Scientist: The target is a probable glutathione S-transferase from a flowering plant: MAEVKLLGLRYSPFSHRVEWALKIKGVKYEFIEEDLQNKSPLLLQSNPIHKKIPVLIHNGKCICESMVILEYIDEAFEGPSILPKDPYDRALARFWAKYVEDKGAAVWKSFFSKGEEQEKAKEEAYEMLKILDNEFKDKKCFVGDKFGFADIVANGAALYLGILEEVSGIVLATSEKFPNFCAWRDEYCTQNEEYFPSRDELLIRYRAYIQPVDASK

The starting design is a 92-residue minibinder: SNRELRERLEGIRRGVRLMLGPDSPYAAVLRSDRELLRAVRRLLRRIRAALRRGAGRDDDDDPSDEAEAEARALRSRFDDLAFEAFWESLGS

The predicted pose of the binder on its target:
């Protein structure tokens, strides 16, 4: 009788990746919500190195870092595979996941920073969008014909990018500039909706952190 | 004129004070970064001192230009630190 707990935040893309993977595997788990302002003793004990969510606790063993946890879930639980079996396809999935992960801070900083730092962040985000737009010219998923590991890791640049665009009024990913990326994101959001948190709850939460561009006074 | 100087300085002061609000996205950063809190308080003191002095010198001594430049630097640092704290809190 396996016990599975997830330390996380309902509105974090990193916690969302883990919940998505657990749902794909049909794994029942207890969600333990952390407080942004006060990290709990449990979190500090479970991830003493980075002191960050998400942490998967499986039969008392703590697994940290969302991408590490995704691979653990794919190996530890039966169900539809998240990573491909072919070694080359696995390498591609890990490459694209790492690429998108490395761009995550810049994508999000585009909506939080101002002035020169914001413009630098936008340039890096546009670089990512151009590269992904080219990749999705001939592909429906990062690897193969099914949404998998890299697509799950890309949630912050897909679902959450759309949330950030809506709450801020800043639009980075337009169909005029990035038609293939936008087509991929539309299908991504449509086919994976059952694994997403409530859109209304995400909008409410992120409005607390971002001022709209047209809210001048 | 002293009127224009006062209005600029008060505007800068209001902007800096908003960063200190309990609902500000910068609240968590200020609770954990004593040096940054001290820098904000120092700027507020300098603005208050400039408001008492007024514009009594040539253009090279305009205290509102100096206060505005410092406020912009603090605002930029706050925005970056607030983002880093928020980004870190989301996890990895």
């Amino acid at each position: 009788m396996a016990e599975v707990k997830l330390l996380g935040l309902r509105y974090s893309p990193f916690s969302h990746r883990v919940e998505w993977a657990l749902k794909i595997k049909g794994v029942k788990y207890e969600f333990i919500e952390e407080d942004l302002q006060n990290k709990s003793p449990l979190l500090l004990q479970s991830n003493p190195i980075h002191k960050k969510i998400p942490v998967l606790i499986h039969n008392g063993k703590c697994i940290c870092e969302s991408m590490v946890i995704l691979e653990y879930i794919d190996e530890a639980f039966e169900g539809p595979s998240i990573l491909p079996k072919d070694p080359y396809d696995r390498a591609l999935a890990r490459f694209w996941a790492k690429y998108v992960e490395d761009k995550g801070a810049a994508v999000w900083k585009s909506f939080f920073s101002k002035g020169e730092e914001q413009e630098k962040a936008k340039e890096e985000a546009y670089e990512m969008l151009k590269i992904l737009d080219n990749e999705f010219k001939d592909k429906k998923c990062f690897v193969g014909d099914k949404f998998g590991f890299a697509d799950i890791v890309a949630n912050g640049a897909a679902l959450y990018l759309g949330i950030l665009e809506e709450v801020s009024g800043i639009v980075l990913a337009t169909s005029e500039k990035f038609p293939n990326f936008c087509a991929w994101r539309d299908e991504y959001c449509t086919q994976n909706e059952e694994y997403f948190p409530s859109r209304d709850e995400l909008l409410i939460r992120y409005r607390a952190y971002i001022q709209p561009v047209d809210a001048s006074k | 004129s002293n009127r224009e100087l006062r209005e600029r300085l008060e505007g800068i002061r209001r902007g800096v004070r908003l960063m200190l609000g309990p609902d500000s996205p910068y609240a968590a950063v200020l609770r954990s970064d004593r040096e940054l809190l001290r820098a904000v308080r120092r700027l507020l003191r300098r603005i208050r001192a400039a408001l008492r002095r007024g514009a009594g010198r040539d253009d090279d001594d305009d205290p509102s230009d100096e206060a505005e430049a410092e406020a912009r630097a603090l605002r930029s640092r706050f925005d970056d630190l607030a983002f880093e704290a928020f980004w870190e809190s989301l996890g990895s």

How does it sit?

Colleague: All structures and binding outcomes here are computed rather than measured. The binder leans mainly on its fourth helix, where F83, F86, W87 and L90 cover a largely aromatic target surface that includes F14, W108, F112 and Y209. Its terminal S92 hydrogen bonds to the target's I53, E65 and S66, while R31, on its second helix, bonds to the target's Q37.

Scientist: Taking that as the reference, how does D80→Y compare?

Colleague: It is predicted to bind worse. In the fourth helix, D80 lies near the target's E117, a like charge. Tyrosine removes that pairing but adds a bulky ring, and the mutant has no reliable pose to explain the loss. We keep the reference.

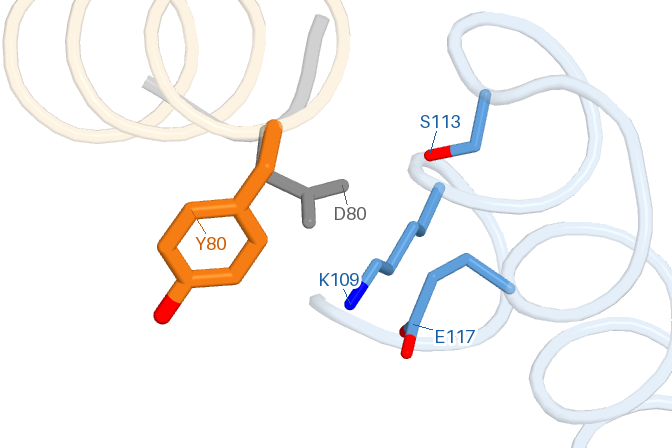
D80→Y beside the target's K109, S113 and E117, with the old side chain gray, the new one orange and target residues blue. Dashes in these pictures mark polar contacts in a single prediction; a bond that most other predictions lack is treated as absent in the text.

Scientist: Is F83→I worth synthesizing for tighter binding?

Colleague: No, it is expected to bind worse, so F83 stays. Its ring rests against the target's A105, W108, K109 and F112. The mutant cannot be placed with confidence, but a shorter, branched side chain may cover that patch less well.

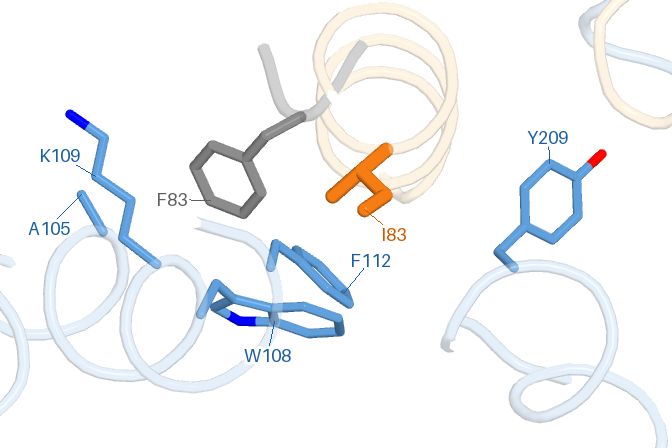
F83→I with the target's A105, W108, K109, F112 and Y209.

Scientist: Does P25→A loosen the binder's hold?

Colleague: No, the predicted hold is firmer, and this becomes the reference. The proline, in the loop before the second helix, has no consistent target contact, whereas alanine meets the target's Y209. The binder's D23, A28 and R31 also make new contacts with Q37. Removing the rigid proline may let the loop settle.

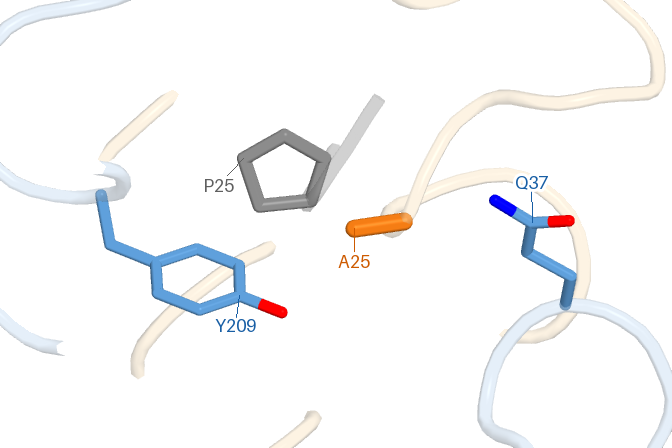
P25→A near the target's Q37 and Y209, with the old binder laid onto the new pose.

Scientist: How does R31→S compare with that reference?

Colleague: Predicted binding is weaker, so we keep arginine. R31 hydrogen bonds to the backbone of the target's Q37, while serine makes no lasting contact, presumably because it is too short. The binder's D23 loses its bond to Q37 too.

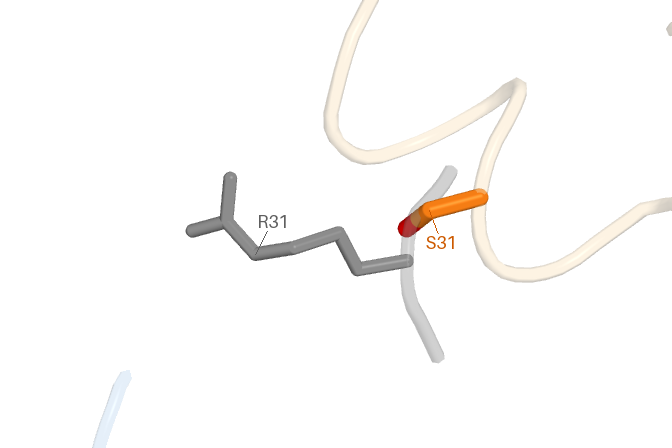
R31→S, with the old binder laid onto the new pose and no target residue near enough to draw.

Scientist: Would W87→R be worth making?

Colleague: Likely yes: it is predicted to bind better, and we carry it forward. The tryptophan lies against the target's F14, G104, A105 and W108, while arginine only grazes the first three. That hardly explains a gain. On the first helix, however, the binder's R14 now reaches the target's A215 and L18 meets P212, although D23 and D80 lose contacts. The binder may be seating itself a little differently.

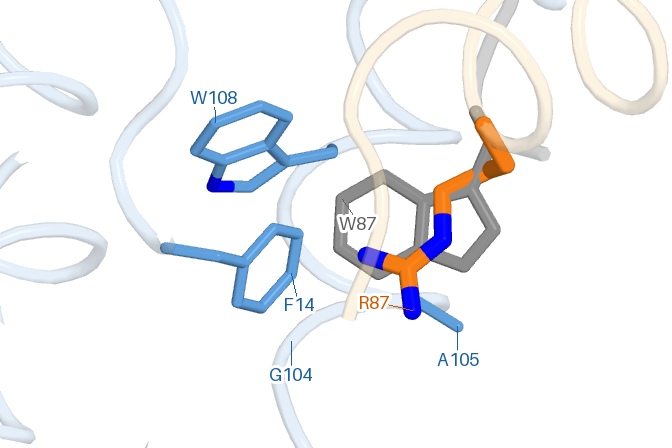
W87→R with the target's F14, G104, A105 and W108.

Scientist: Does D80→E weaken the hold?

Colleague: Yes, the computed hold is far weaker. In this reference, D80 forms a salt bridge with the target's K109. Glutamate keeps the charge but is one carbon longer, and no dependable pose emerges. Together with the tyrosine mutant, this suggests the site favors a short side chain. D80 stays.

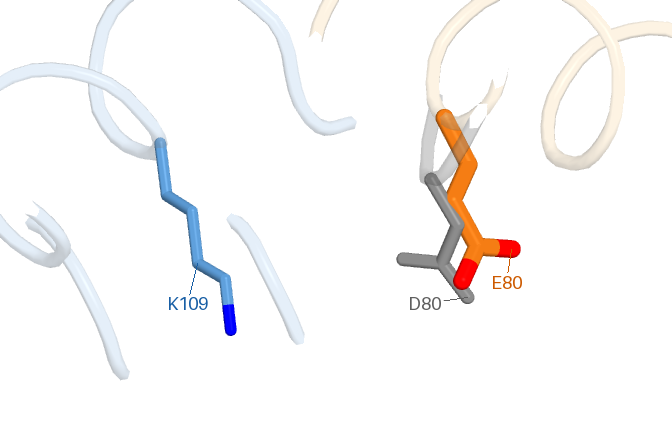
D80→E beside the target's K109.

Scientist: How does R31→S fare now that the reference has R87?

Colleague: It is predicted to bind far worse, and we again keep R31. Here the arginine both lies against the target's Q37 and bonds to its backbone. The serine mutant's pose is uncertain, but losses in both backgrounds suggest that this long reach anchors the second helix.

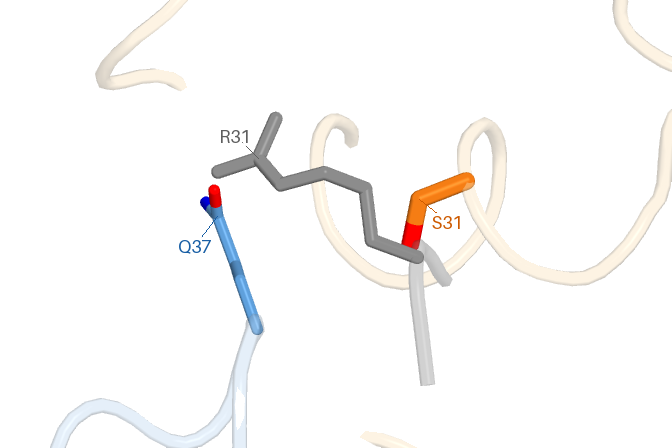
R31→S beside the target's Q37.

Scientist: Is I12→L a candidate for synthesis?

Colleague: Yes, predicted binding is far better, making it the new reference. Either residue, in the first helix, only brushes the target's S216, so direct contact does not explain this. Elsewhere, the binder's A25 gains a backbone bond to R205 and S76 bonds to E117, while D80 nears E117 and the packing of R14 on A215 and F83 on A105 lapses. Leucine generally suits helices better than isoleucine and may improve the binder's own packing.

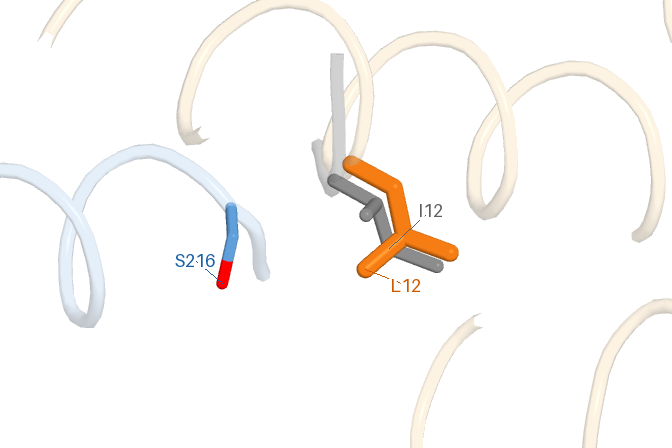
I12→L near the target's S216.

Scientist: Does G91→A reduce the hold?

Colleague: No, the modelled hold is about the same, so we keep glycine. Just past the fourth helix, G91 skims the target's F14, K52 and I53. Alanine presses against F14 and makes a backbone bond with I53, but the binder's S92 loses its bonds to I53 and E65, and S89 its bond to Y209. Gains and losses may cancel.

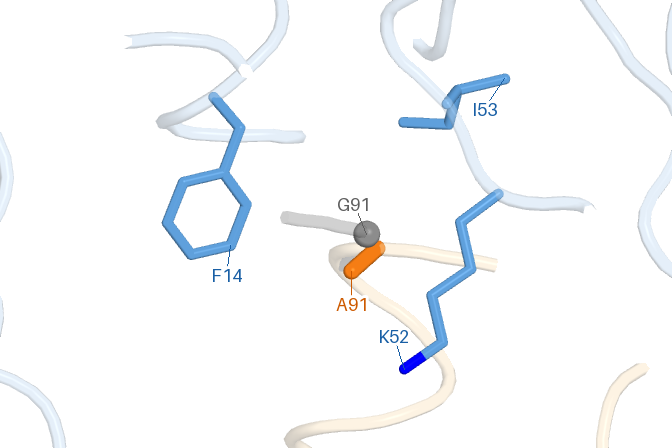
G91→A with the target's F14, K52 and I53.

Scientist: How does S76→A measure up?

Colleague: It is predicted to bind comparably, and the reference stands. Alanine lacks the hydroxyl through which S76, on the fourth helix, bonds to the target's E117, and it finds no regular partner. D80's like-charge contact with E117 also disappears. Either that relief compensates or the bond contributes little.

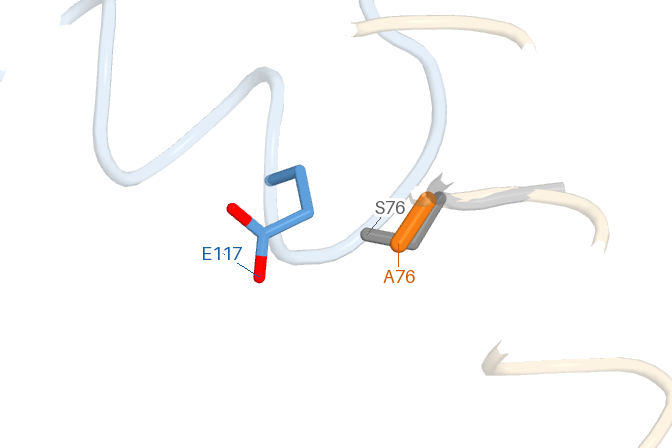
S76→A beside the target's E117.

Scientist: Is D79→W worth making?

Colleague: Probably not, as predicted binding looks unchanged. D79, also on the fourth helix, touches the target's F112 and S113 and bonds to the K114 backbone. Tryptophan gives up that bond but spreads onto E117 and V213 and bonds to S216. Despite further gains at the binder's A28 and F83, its R14 and R75 lose bonds to the target's C-terminal backbone, which may offset the wider coverage. We keep D79.

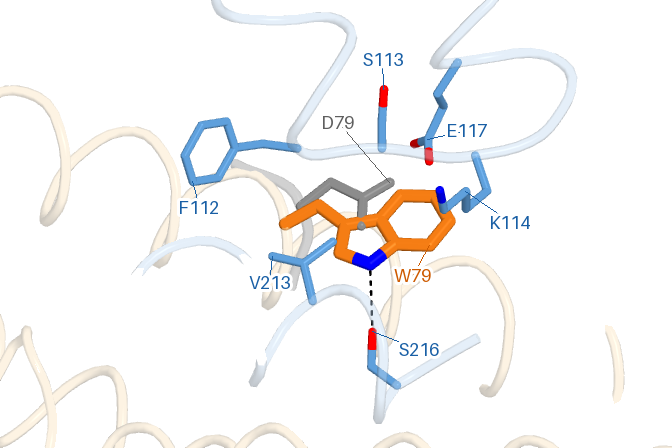
D79→W with the target's F112, S113, K114, E117, V213 and S216.

Scientist: Does A28→S cost any grip?

Colleague: No, the predicted grip is much the same, so A28 remains. Both small side chains sit on the second helix against the target's L36 and Q37, and the added hydroxyl finds no new bond.

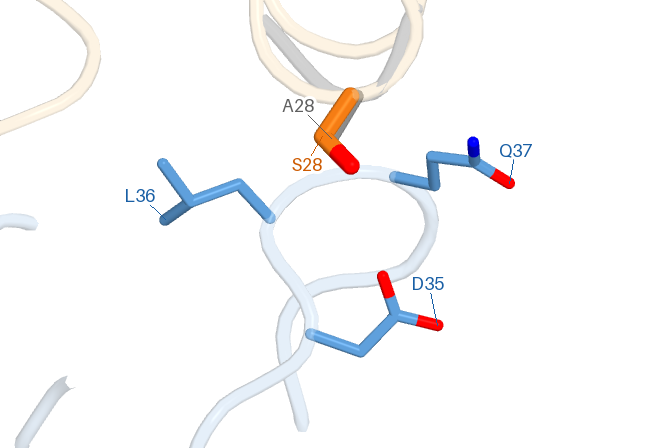
A28→S with the target's D35, L36 and Q37.

Scientist: How does G11→Q/G15→K compare?

Colleague: It is predicted to bind far worse, and both glycines stay. In the first helix, G11 lightly touches the target's A215, S216 and K217, and G15 does the same at P212 and S216. Long side chains may crowd that segment, but the mutant has no trustworthy pose, and neither mutation can be blamed alone.

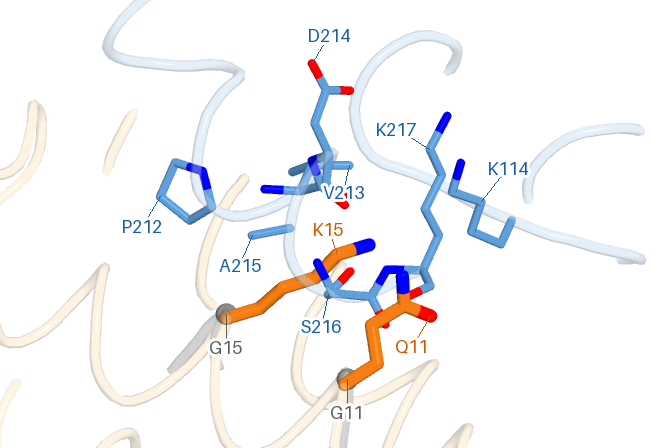
G11→Q/G15→K near the target's K114 and P212 through K217, with the mutant laid onto the earlier design's pose.

Scientist: Would A25→G be worth synthesizing?

Colleague: Probably not; computed binding is similar, and we retain alanine. A25 rests on the target's A208 and Y209, with a backbone bond to R205. Glycine trades these for a backbone bond with A208. So the earlier gain probably owes more to removing proline than to adding a methyl group.

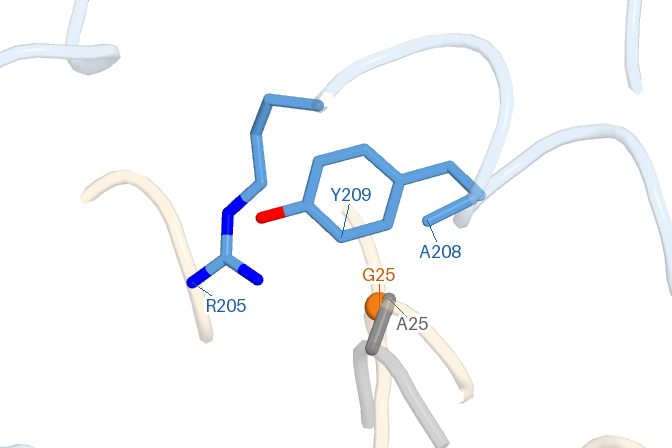
A25→G with the target's R205, A208 and Y209.

Scientist: Does R14→S/D79→M weaken the hold?

Colleague: No, it is predicted to hold about as well, and the reference is unchanged. Serine drops R14's bonds to the backbone of the target's A215 and K217. Methionine lies along F112, S113 and K114 without aspartate's hydrogen bond. The binder's F83 regains A105, while R75 loses its S216 bonds and D80 its salt bridge. Those polar contacts may be dispensable here, or one mutation may mask the other.

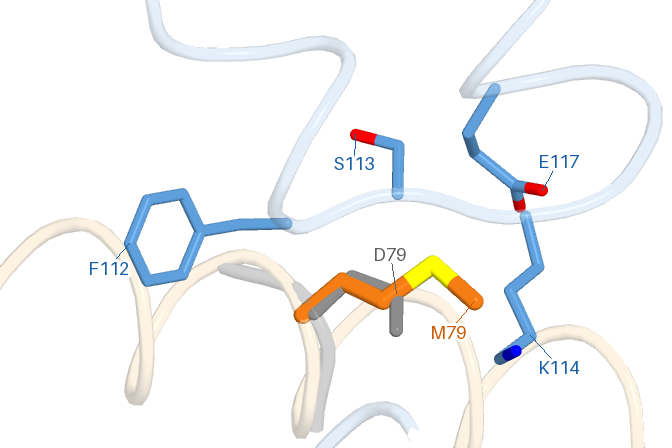
The D79→M mutation with the target's F112, S113, K114 and E117.

Scientist: And how does A73→E/D79→T compare?

Colleague: It is predicted to bind better and becomes the reference. Position 73, on the fourth helix, has no persistent target contact with either residue. T79 fits against the target's K109, F112, S113 and E117, bonding to the backbone of F112 instead of K114, while the binder's R75 approaches the like-charged K114. A compact, neutral residue may suit this spot near E117, but E73 could act through the helix or overall charge, so neither gets sole credit.

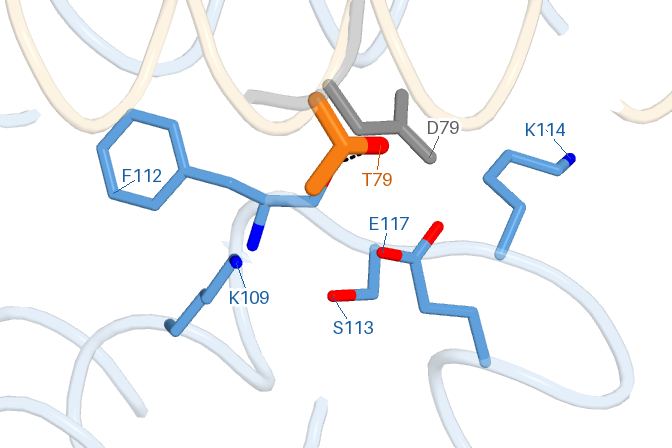
The D79→T mutation with the target's K109, F112, S113, K114 and E117.

Scientist: Which design is best overall?

Colleague: The one carrying I12→L/P25→A/A73→E/D79→T/W87→R, which has a confidently modelled interface and is predicted to bind far better than the start: SNRELRERLEGLRRGVRLMLGPDSAYAAVLRSDRELLRAVRRLLRRIRAALRRGAGRDDDDDPSDEAEAEARELRSRFTDLAFEAFRESLGS

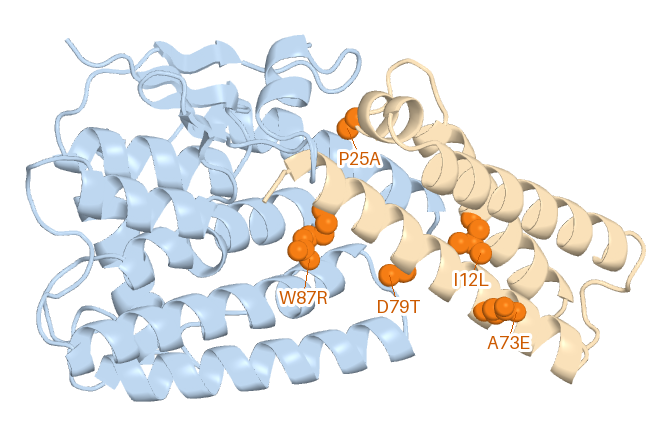
The final complex, with the target pale blue, the binder pale orange and side chains that differ from the start as orange spheres.

Scientist: So what does this target want from a binder?

Colleague: The predictions favor a helix presenting large hydrophobic side chains, the binder's F83, F86 and L90, to the surface around the target's W108, although only F83 is probed by mutation. Beside them, they favor a short acid at 80 for the target's K109 and arginine over tryptophan at 87. The binder's R31 supplies a long hydrogen-bond donor for Q37, and S92 bonds to I53, E65 and S66 throughout much of the series. Leucine at 12 and alanine or glycine at 25 are preferred, as is T79 paired with E73.

They disfavor proline at 25, serine at 31, isoleucine at 83, larger residues at 80, and long side chains at 11 and 15 together. Extra contacts alone, as with W79, bring no predicted gain.